The target was a YARHG domain-containing protein from Leptotrichia, or possibly a single domain of it. Its binding site combined helices with a loop rich in aromatic residues, and the binder was an antibody Fv.

Target sequence: MNENSSSTTVNGSNDFNSNLDLNDLHKLINEVNSGDDSSLSNYIKADLRILRNMVFAEKGFRIQKAGLKEYFEQKSWYNPYIDNQNDISLNIKEKRFLKAVQKYEEN

Starting antibody: VH: QVQLVQSGGGVVQPGRSLKLSCLASGYDFTKYSMNWVKQRPGRGLEWIGRIKPETGKTHYNQDFKDRFTISRDKSKNTLYLQMNSLRPEDTAVYYCARTYPNALYDWGQGTLVTVSS VL: DIQMTQSPSTLSASVGDRVTITCKASENVYKFLSWYQQKPGKAPKLLIYGADSLETGVPSRFSGSGSGTDFTLTISSLQPDDFATYYCGQGYGNVVTFGQGTKVEVK

Here is the predicted structure of the unmutated complex.
């Protein structure tokens, strides 16, 4: 998987939904934790990558990957202050969500 | 230790301009948003705007956007507030503040600006 | 802009009292809510960030709770040093906004 590449082109299909925000993330976290992760199959891999990284961005992690950095920098709530991913504390709901996203991202 | 040291205040006549400075130290100036906050005597806090020092990108409270400009000099670790066409209601203490962690944690000491005839 | 409404505007209390201050946002701000203490002639001081995270060096009698639109700052047993003005502020929107303040004064 190319961590720094975006398959988005100016004239081609957009590989991600540029409208994804915290309301989308929290709705999906709740659905996954209710035992239903099936709606994740409705997202392309680029969108799943955005959702996965949004868990960390909301917690203040500084996203460095090109494309993703610019994506989150457009969000008014994104004010990163944590440079080491190991310093991010994830609760059980978030861990379950990330595992579910990885399943659909790898498929 | 993070320090924000402010300067540039004073007494000015209505219609004049003034430029405030905020010298930052103790952290990587380019990694955190910087803010200006106004507080009129006996009143609450009013956010003016912020700048991302790495890119220079700004966001403003619309009440200030037409007369106030936020800028920075990365080589000097200094944040600026340019205030034009000053009015008596601009009389206030002005604070610079750094966003950290997700809040205004580090504050300068404040700079008094007095606009009077 | 997201409006922040604090209650009460002024609160008279005695040392040892439990003090509760509320803050309501006009829109969902998730947990991007902070509490500040300000004493006359001084810059504001951050007490709580992320709605409920106590800043280093802030006494444990201070606590925050809430998410979304309704937030509470609690001082479990008021001390002489706690007579001050308190502000909430939200960092979700493009324009940062503060509550109007709550002055906690000697009964």
């Amino acid at each position: 998987m190319n961590e720094n590449s975006s398959s988005t082109t100016v004239n081609g299909s957009n590989d991600f939904n540029s409208n994804l925000d915290l309301n989308d993330l929290h709705k999906l976290i709740n659905e996954v934790n209710s035992g239903d992760d099936s709606s994740l199959s409705n997202y392309i891999k680029a969108d799943l990558r955005i959702l996965r990284n949004m868990v960390f961005a909301e917690k203040g992690f500084r996203i460095q990957k090109a494309g993703l950095k610019e994506y989150f920098e457009q969000k008014s709530w994104y004010n990163p202050y944590i440079d080491n991913q190991n310093d991010i504390s994830l609760n059980i709901k978030e861990k379950r969500f990330l595992k579910a996203v990885q399943k659909y991202e790898e498929n | 230790q993070v320090q924000l040291v402010q300067s540039g205040g004073g007494v000015v006549q209505p219609g004049r301009s003034l430029k405030l400075s905020c010298l930052a130290s103790g952290y990587d100036f380019t990694k955190y948003s910087m803010n200006w906050v106004k507080q009129r005597p006996g009143r609450g806090l009013e956010w003016i705007g912020r700048i991302k020092p790495e890119t220079g990108k700004t966001h403003y409270n619309q009440d200030f956007k037409d007369r106030f400009t936020i800028s920075r000099d990365k080589s000097k670790n200094t944040l600026y507030l340019q205030m034009n066409s000053l009015r008596p209601e601009d009389t206030a203490v002005y604070y610079c503040a750094r966003t950290y962690p997700n809040a205004l944690y580090d504050w300068g000491q404040g700079t008094l600006v007095t606009v009077s005839s | 802009d997201i409006q922040m409404t604090q209650s009460p505007s002024t609160l008279s209390a005695s040392v040892g009292d439990r003090v509760t201050i509320t803050c309501k946002a006009s829109e969902n701000v998730y947990k991007f809510l902070s509490w500040y203490q300000q004493k006359p002639g001084k810059a504001p001081k951050l007490l709580i960030y992320g709605a409920d995270s106590l800043e280093t060096g802030v006494p444990s009698r201070f606590s925050g709770s809430g998410s979304g639109t309704d937030f509470t700052l609690t001082i479990s047993s008021l001390q002489p040093d706690d007579f001050a003005t308190y502000y909430c502020g939200q960092g979700y929107g493009n324009v940062v906004t503060f509550g109007q303040g709550t002055k906690v004064e000697v009964k």

Antibody residues are marked heavy or light and numbered sequentially along each chain. At the start, light Y30, F32 and Y92 gathered around target L22, the last two also reaching target W77. Heavy Y32 and the heavy CDR3 loop met target Y81. All structures and binding outcomes here were computed, not measured.

Each mutant was built on the best design so far, called the parent sequence.

## Light G91L

Light G91L, in CDR3, was predicted to be a stronger binder than the starting antibody. Glycine and leucine both only grazed target S76, W77 and N79, so the contacts don't explain the gain. Leucine may have steadied the loop, since it allows less backbone freedom. The swap was kept.

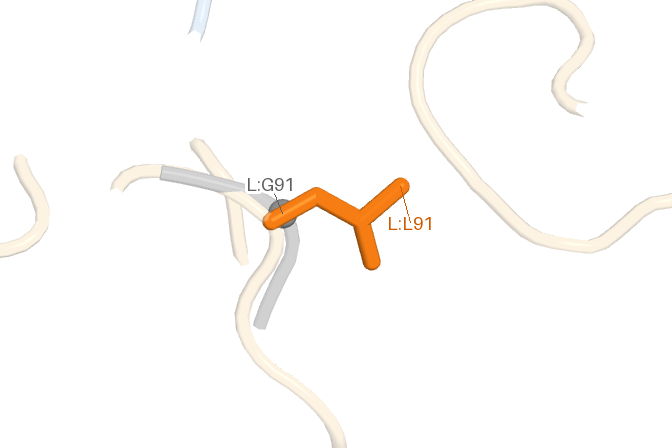
Light G91L, with the old residue in gray and the new in orange; target residues, blue in close-ups, are too distant to appear here. These views use one predicted model apiece and draw its polar contacts as dashes; the text counts only contacts that most of the models share.

## Light Y92I

Next door, light Y92I made the antibody far less sticky in the prediction. The tyrosine had rested against target L22 and W77, with a backbone hydrogen bond to target S76. With isoleucine, no reliable binding arrangement emerged, suggesting that hydrophobic character alone could not replace the ring. The swap was dropped.

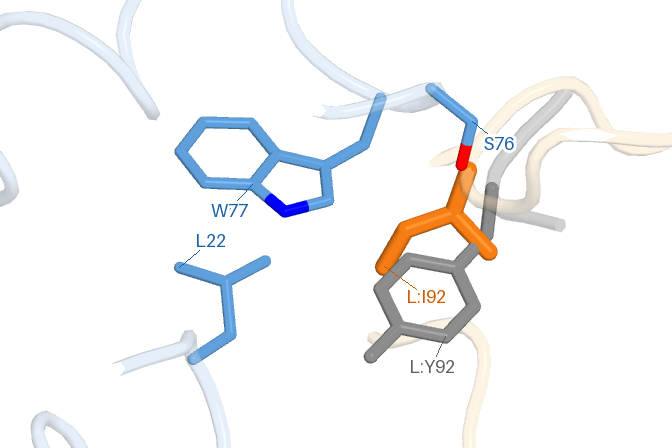
Light Y92I laid onto the parent's pose, beside target L22, S76 and W77.

## Light Y92V

Following light Y92V, the target was expected to be bound far worse than by the parent sequence. Valine preserved the backbone hydrogen bond to target S76 but lost the packing against target L22 and W77. That pointed to the large side chain as the important part, and tyrosine stayed.

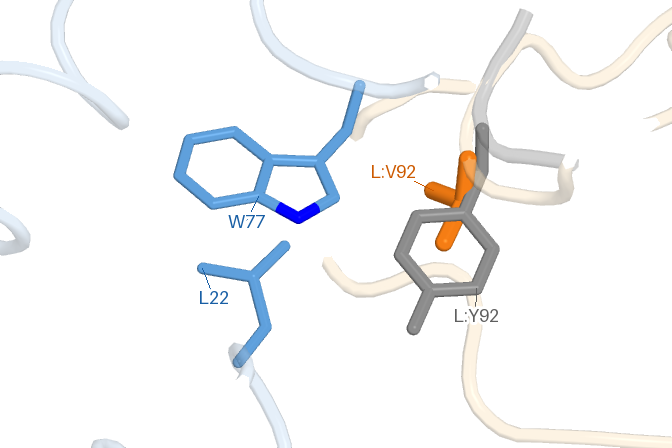
Light Y92V with target L22 and W77.

## Heavy Y32I/light N94L

Heavy Y32I/light N94L was a far weaker predicted binder and was discarded. In heavy CDR1, isoleucine gave up the tyrosine's contact with target Y81 and only skimmed target R62 and P80. In light CDR3, leucine brushed target S76, as asparagine had.

Heavy K31 also moved away from the like charge of target R62, which should not hurt in itself. The contacts leave the size of the loss unexplained, and neither swap can be blamed alone.

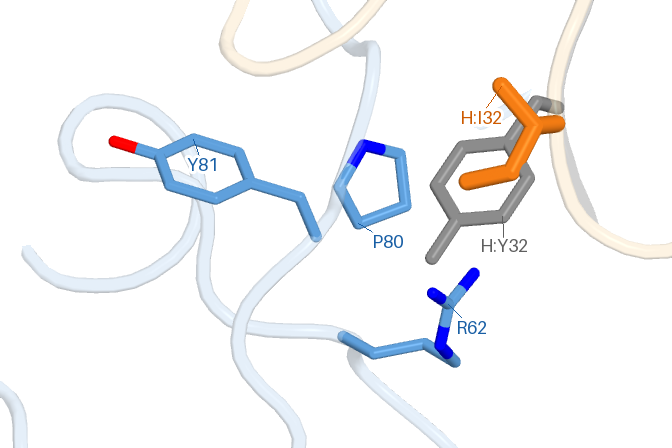
Heavy Y32I with target R62, P80 and Y81.

## Heavy Y32D

Heavy Y32D left the modelled antibody about as sticky as before. Aspartate lost the packing on target Y81 and hardly reached target P80. Neighbouring heavy K31 also lost its hydrogen bond and packing with target R62, along with its salt bridge to target D83. These CDR1 contacts therefore looked dispensable, but with no gain, the parent sequence stood.

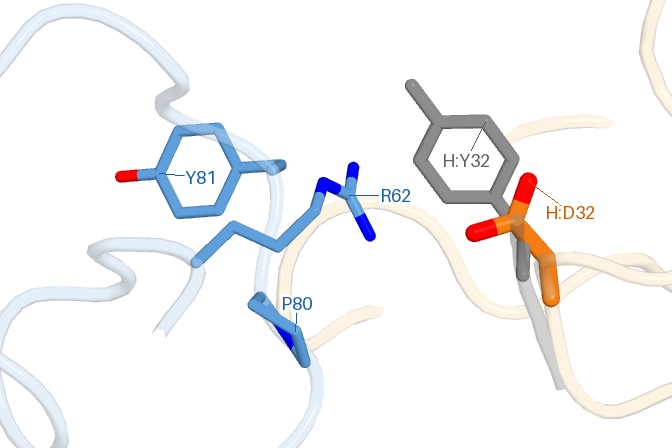
Heavy Y32D with target R62, P80 and Y81.

## Heavy Y100F/light F32T

After heavy Y100F/light F32T, predicted binding was far worse, and the pair was dropped. Heavy Y100, in CDR3, had leaned on target Y81, while light F32, in CDR1, had covered target L22, E58 and W77. The mutant could not be placed with confidence. Losing the light-chain ring was a bigger chemical change than losing the heavy-chain hydroxyl, though their effects were not separated.

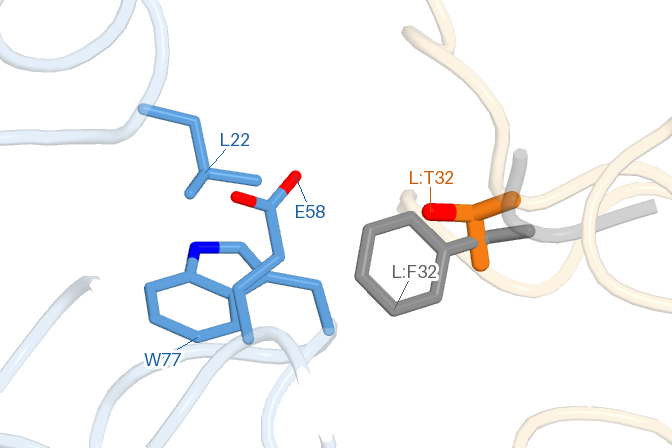
Light F32T with target L22, E58 and W77.

## Light N94K

Light N94K was computed to be a stronger binder and joined the parent sequence. Where asparagine had only brushed target S76, lysine settled against it. The salt bridge between heavy E54 and target K69, seen in the starting model, also returned. Lysine may suit this spot because its long stem can pack while its charged tip stays in water.

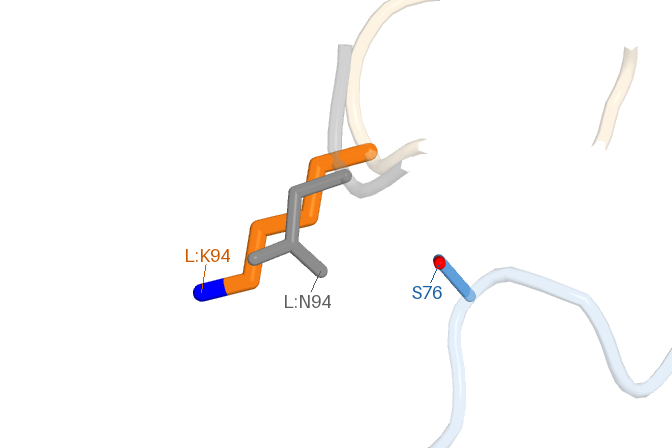
Light N94K with target S76.

## Heavy N102R

Heavy N102R, in CDR3, rendered the antibody less sticky in the prediction and was not kept. In the current parent, asparagine hydrogen-bonded to the backbone of target W77, and both bonded to and lay against target N79. Arginine traded these for a hydrogen bond to the target E58 backbone and packing on target Y81. Its length or charge may have made that a poor exchange.

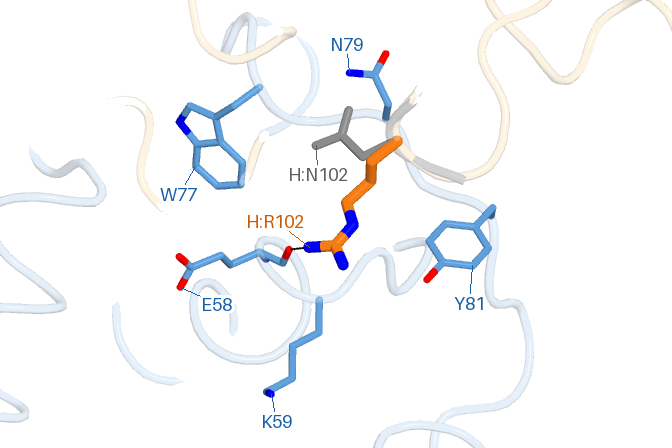
Heavy N102R with target E58, K59, W77, N79 and Y81.

## Heavy Y100I/light Y92G

With heavy Y100I/light Y92G, the target was predicted to be bound far worse, so the parent sequence remained. The swaps removed the heavy-chain ring facing target Y81 and the light-chain ring facing target L22 and W77, leaving no trustworthy pose. The earlier single swaps made light Y92 a likely cause, although the heavy swap may have contributed.

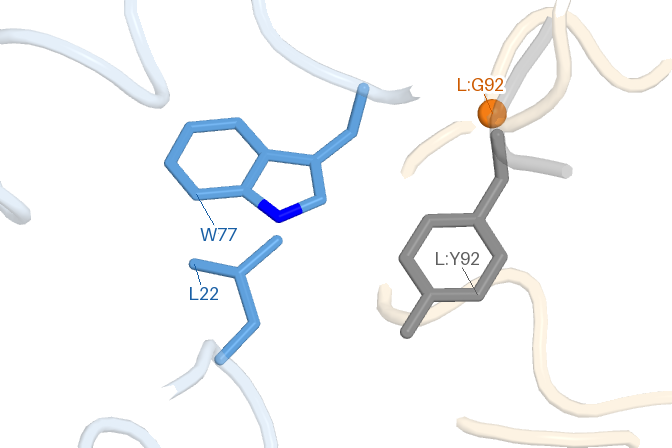
Light Y92G with target L22 and W77.

## Light Y49Q

The framework swap light Y49Q gave a weaker predicted binder and was set aside. Tyrosine had made only glancing contact with target Y81, and glutamine made no lasting contact at all. So small a change hardly explains the loss; the ring may have supported nearby binding loops.

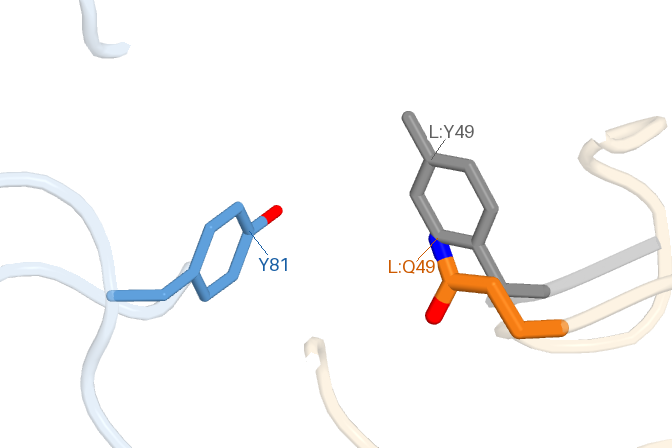
Light Y49Q with target Y81.

## Heavy P101G/N102H

Heavy P101G/N102H made the modelled antibody stickier, and both swaps were carried forward. Glycine gave up most of the proline's contact with target Y81. Histidine packed against that ring and hydrogen-bonded to the target E58 backbone, replacing the asparagine's links to target W77 and N79.

Arginine had found the same partners and fared worse, so those contacts alone were not the explanation. A compact ring may have fitted better, or glycine may have let the loop adjust. Neither swap was tried alone.

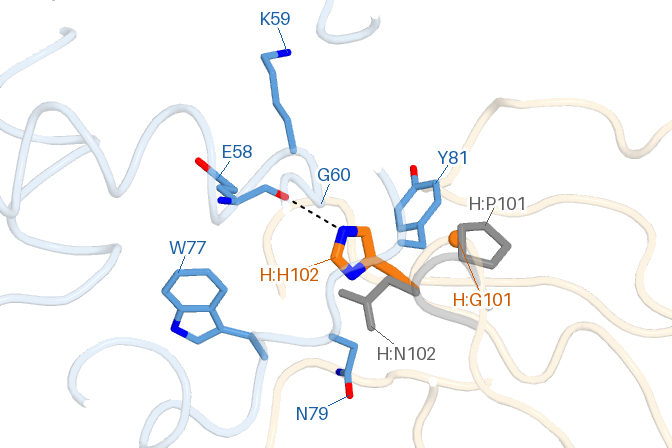
Heavy P101G/N102H with target E58, K59, G60, W77, N79 and Y81.

## Heavy G101P/light K94I

Following heavy G101P/light K94I, computed binding was far worse, and the parent sequence was retained. Proline regained its packing on target Y81, and isoleucine lay against target S76 as lysine had, so the contacts don't account for the drop. Proline may have constrained the neighbouring histidine, or light position 94 may disfavor a greasy side chain.

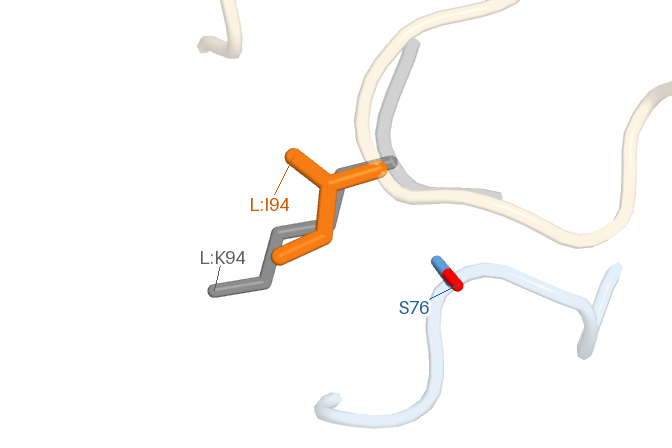
Light K94I with target S76.

## Heavy R50Y/light Y30S

Heavy R50Y/light Y30S was a weaker binder in the prediction and was dropped. In heavy CDR2, the swap removed a faint contact with target S76. In light CDR1, Y30 had lain across target L22 and H26 and hydrogen-bonded to the target N23 backbone, whereas serine offered only a hydrogen bond to target E58. The lost ring was a plausible cause, though it was not isolated.

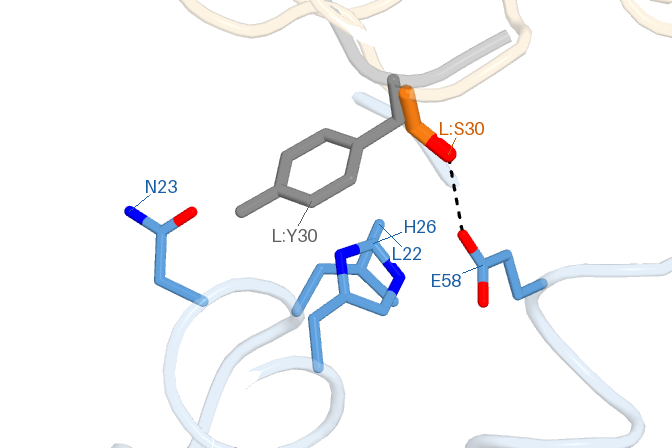
Light Y30S with target L22, N23, H26 and E58.

## Heavy K57Q/light Y30N

Heavy K57Q/light Y30N lowered predicted stickiness and was not kept. Heavy position 57, in CDR2, had no persistent target contact with either residue. Light N30 hydrogen-bonded to target H26 but lost the tyrosine's packing and its bond to target N23, while light F32 slipped off target E58. Again, a small polar residue seemed a poor substitute for the ring, though the heavy swap could have mattered indirectly.

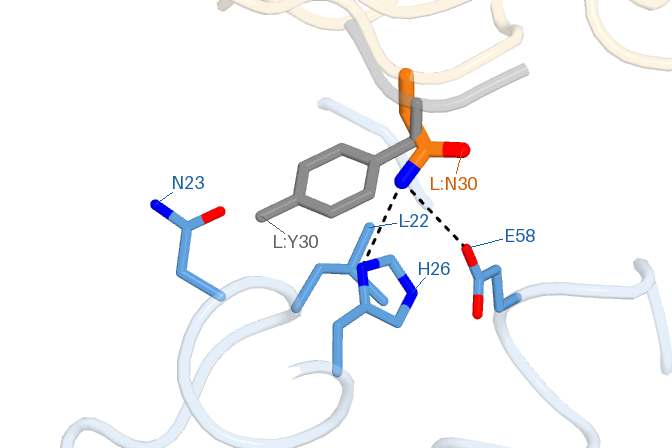
Light Y30N with target L22, N23, H26 and E58.

## Heavy Y100R

After heavy Y100R, the target was expected to be bound worse, so tyrosine stayed. Arginine still rested on target Y81, and heavy G101 gained a backbone-to-backbone hydrogen bond with target N79. However, heavy H102 lost its own packing on target Y81, which may have outweighed the new bond.

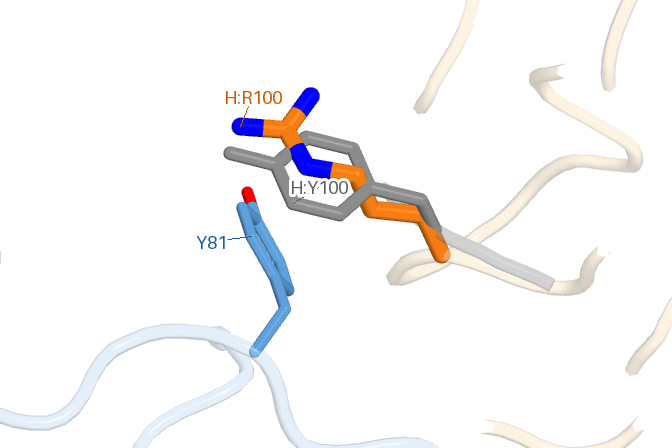
Heavy Y100R with target Y81.

## Light Y92T

Light Y92T was predicted to be a far weaker binder and was discarded. In this parent, tyrosine pressed against target L22 and W77 while its backbone hydrogen-bonded to target S76 and W77. Threonine yielded no dependable pose, presumably because it was too small to cover that surface.

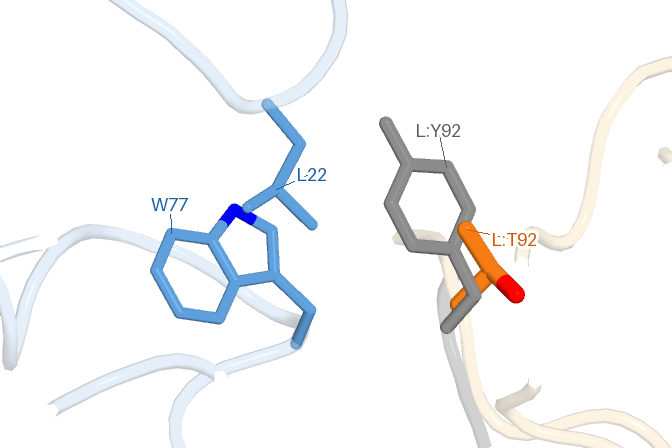
Light Y92T with target L22 and W77.

## What this target wants

The best design carried light G91L/N94K and heavy P101G/N102H. It was predicted to bind far better than the start, with a confidently modelled interface.

Final antibody: VH: QVQLVQSGGGVVQPGRSLKLSCLASGYDFTKYSMNWVKQRPGRGLEWIGRIKPETGKTHYNQDFKDRFTISRDKSKNTLYLQMNSLRPEDTAVYYCARTYGHALYDWGQGTLVTVSS VL: DIQMTQSPSTLSASVGDRVTITCKASENVYKFLSWYQQKPGKAPKLLIYGADSLETGVPSRFSGSGSGTDFTLTISSLQPDDFATYYCGQLYGKVVTFGQGTKVEVK

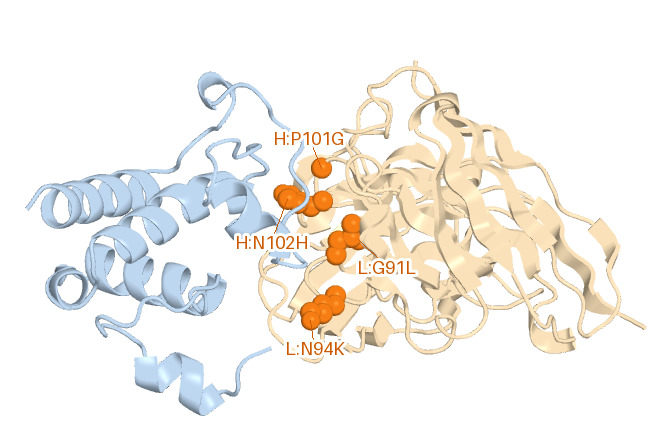
The final complex, with the target in pale blue, the antibody in pale orange and the changed side chains as orange spheres.

Above all, the predictions favored aromatic rings around target L22 and W77. The clearest case was light Y92, where isoleucine, valine and threonine each cost a great deal. Light Y30 and F32 also appeared to need their rings, although that evidence came from paired swaps.

Around target Y81, the predictions favored tyrosine at heavy 100 and light 49, with glycine and histidine together at heavy 101 and 102. In light CDR3, they preferred leucine at 91 and lysine at 94, beside target S76. Heavy Y32 could give way to aspartate with little predicted change.

The swaps to avoid were those that shrank the light-chain aromatics or put arginine at heavy 100 or 102. Hydrophobic residues at light 94 were suspect too, since both double mutants carrying one were predicted to bind far worse.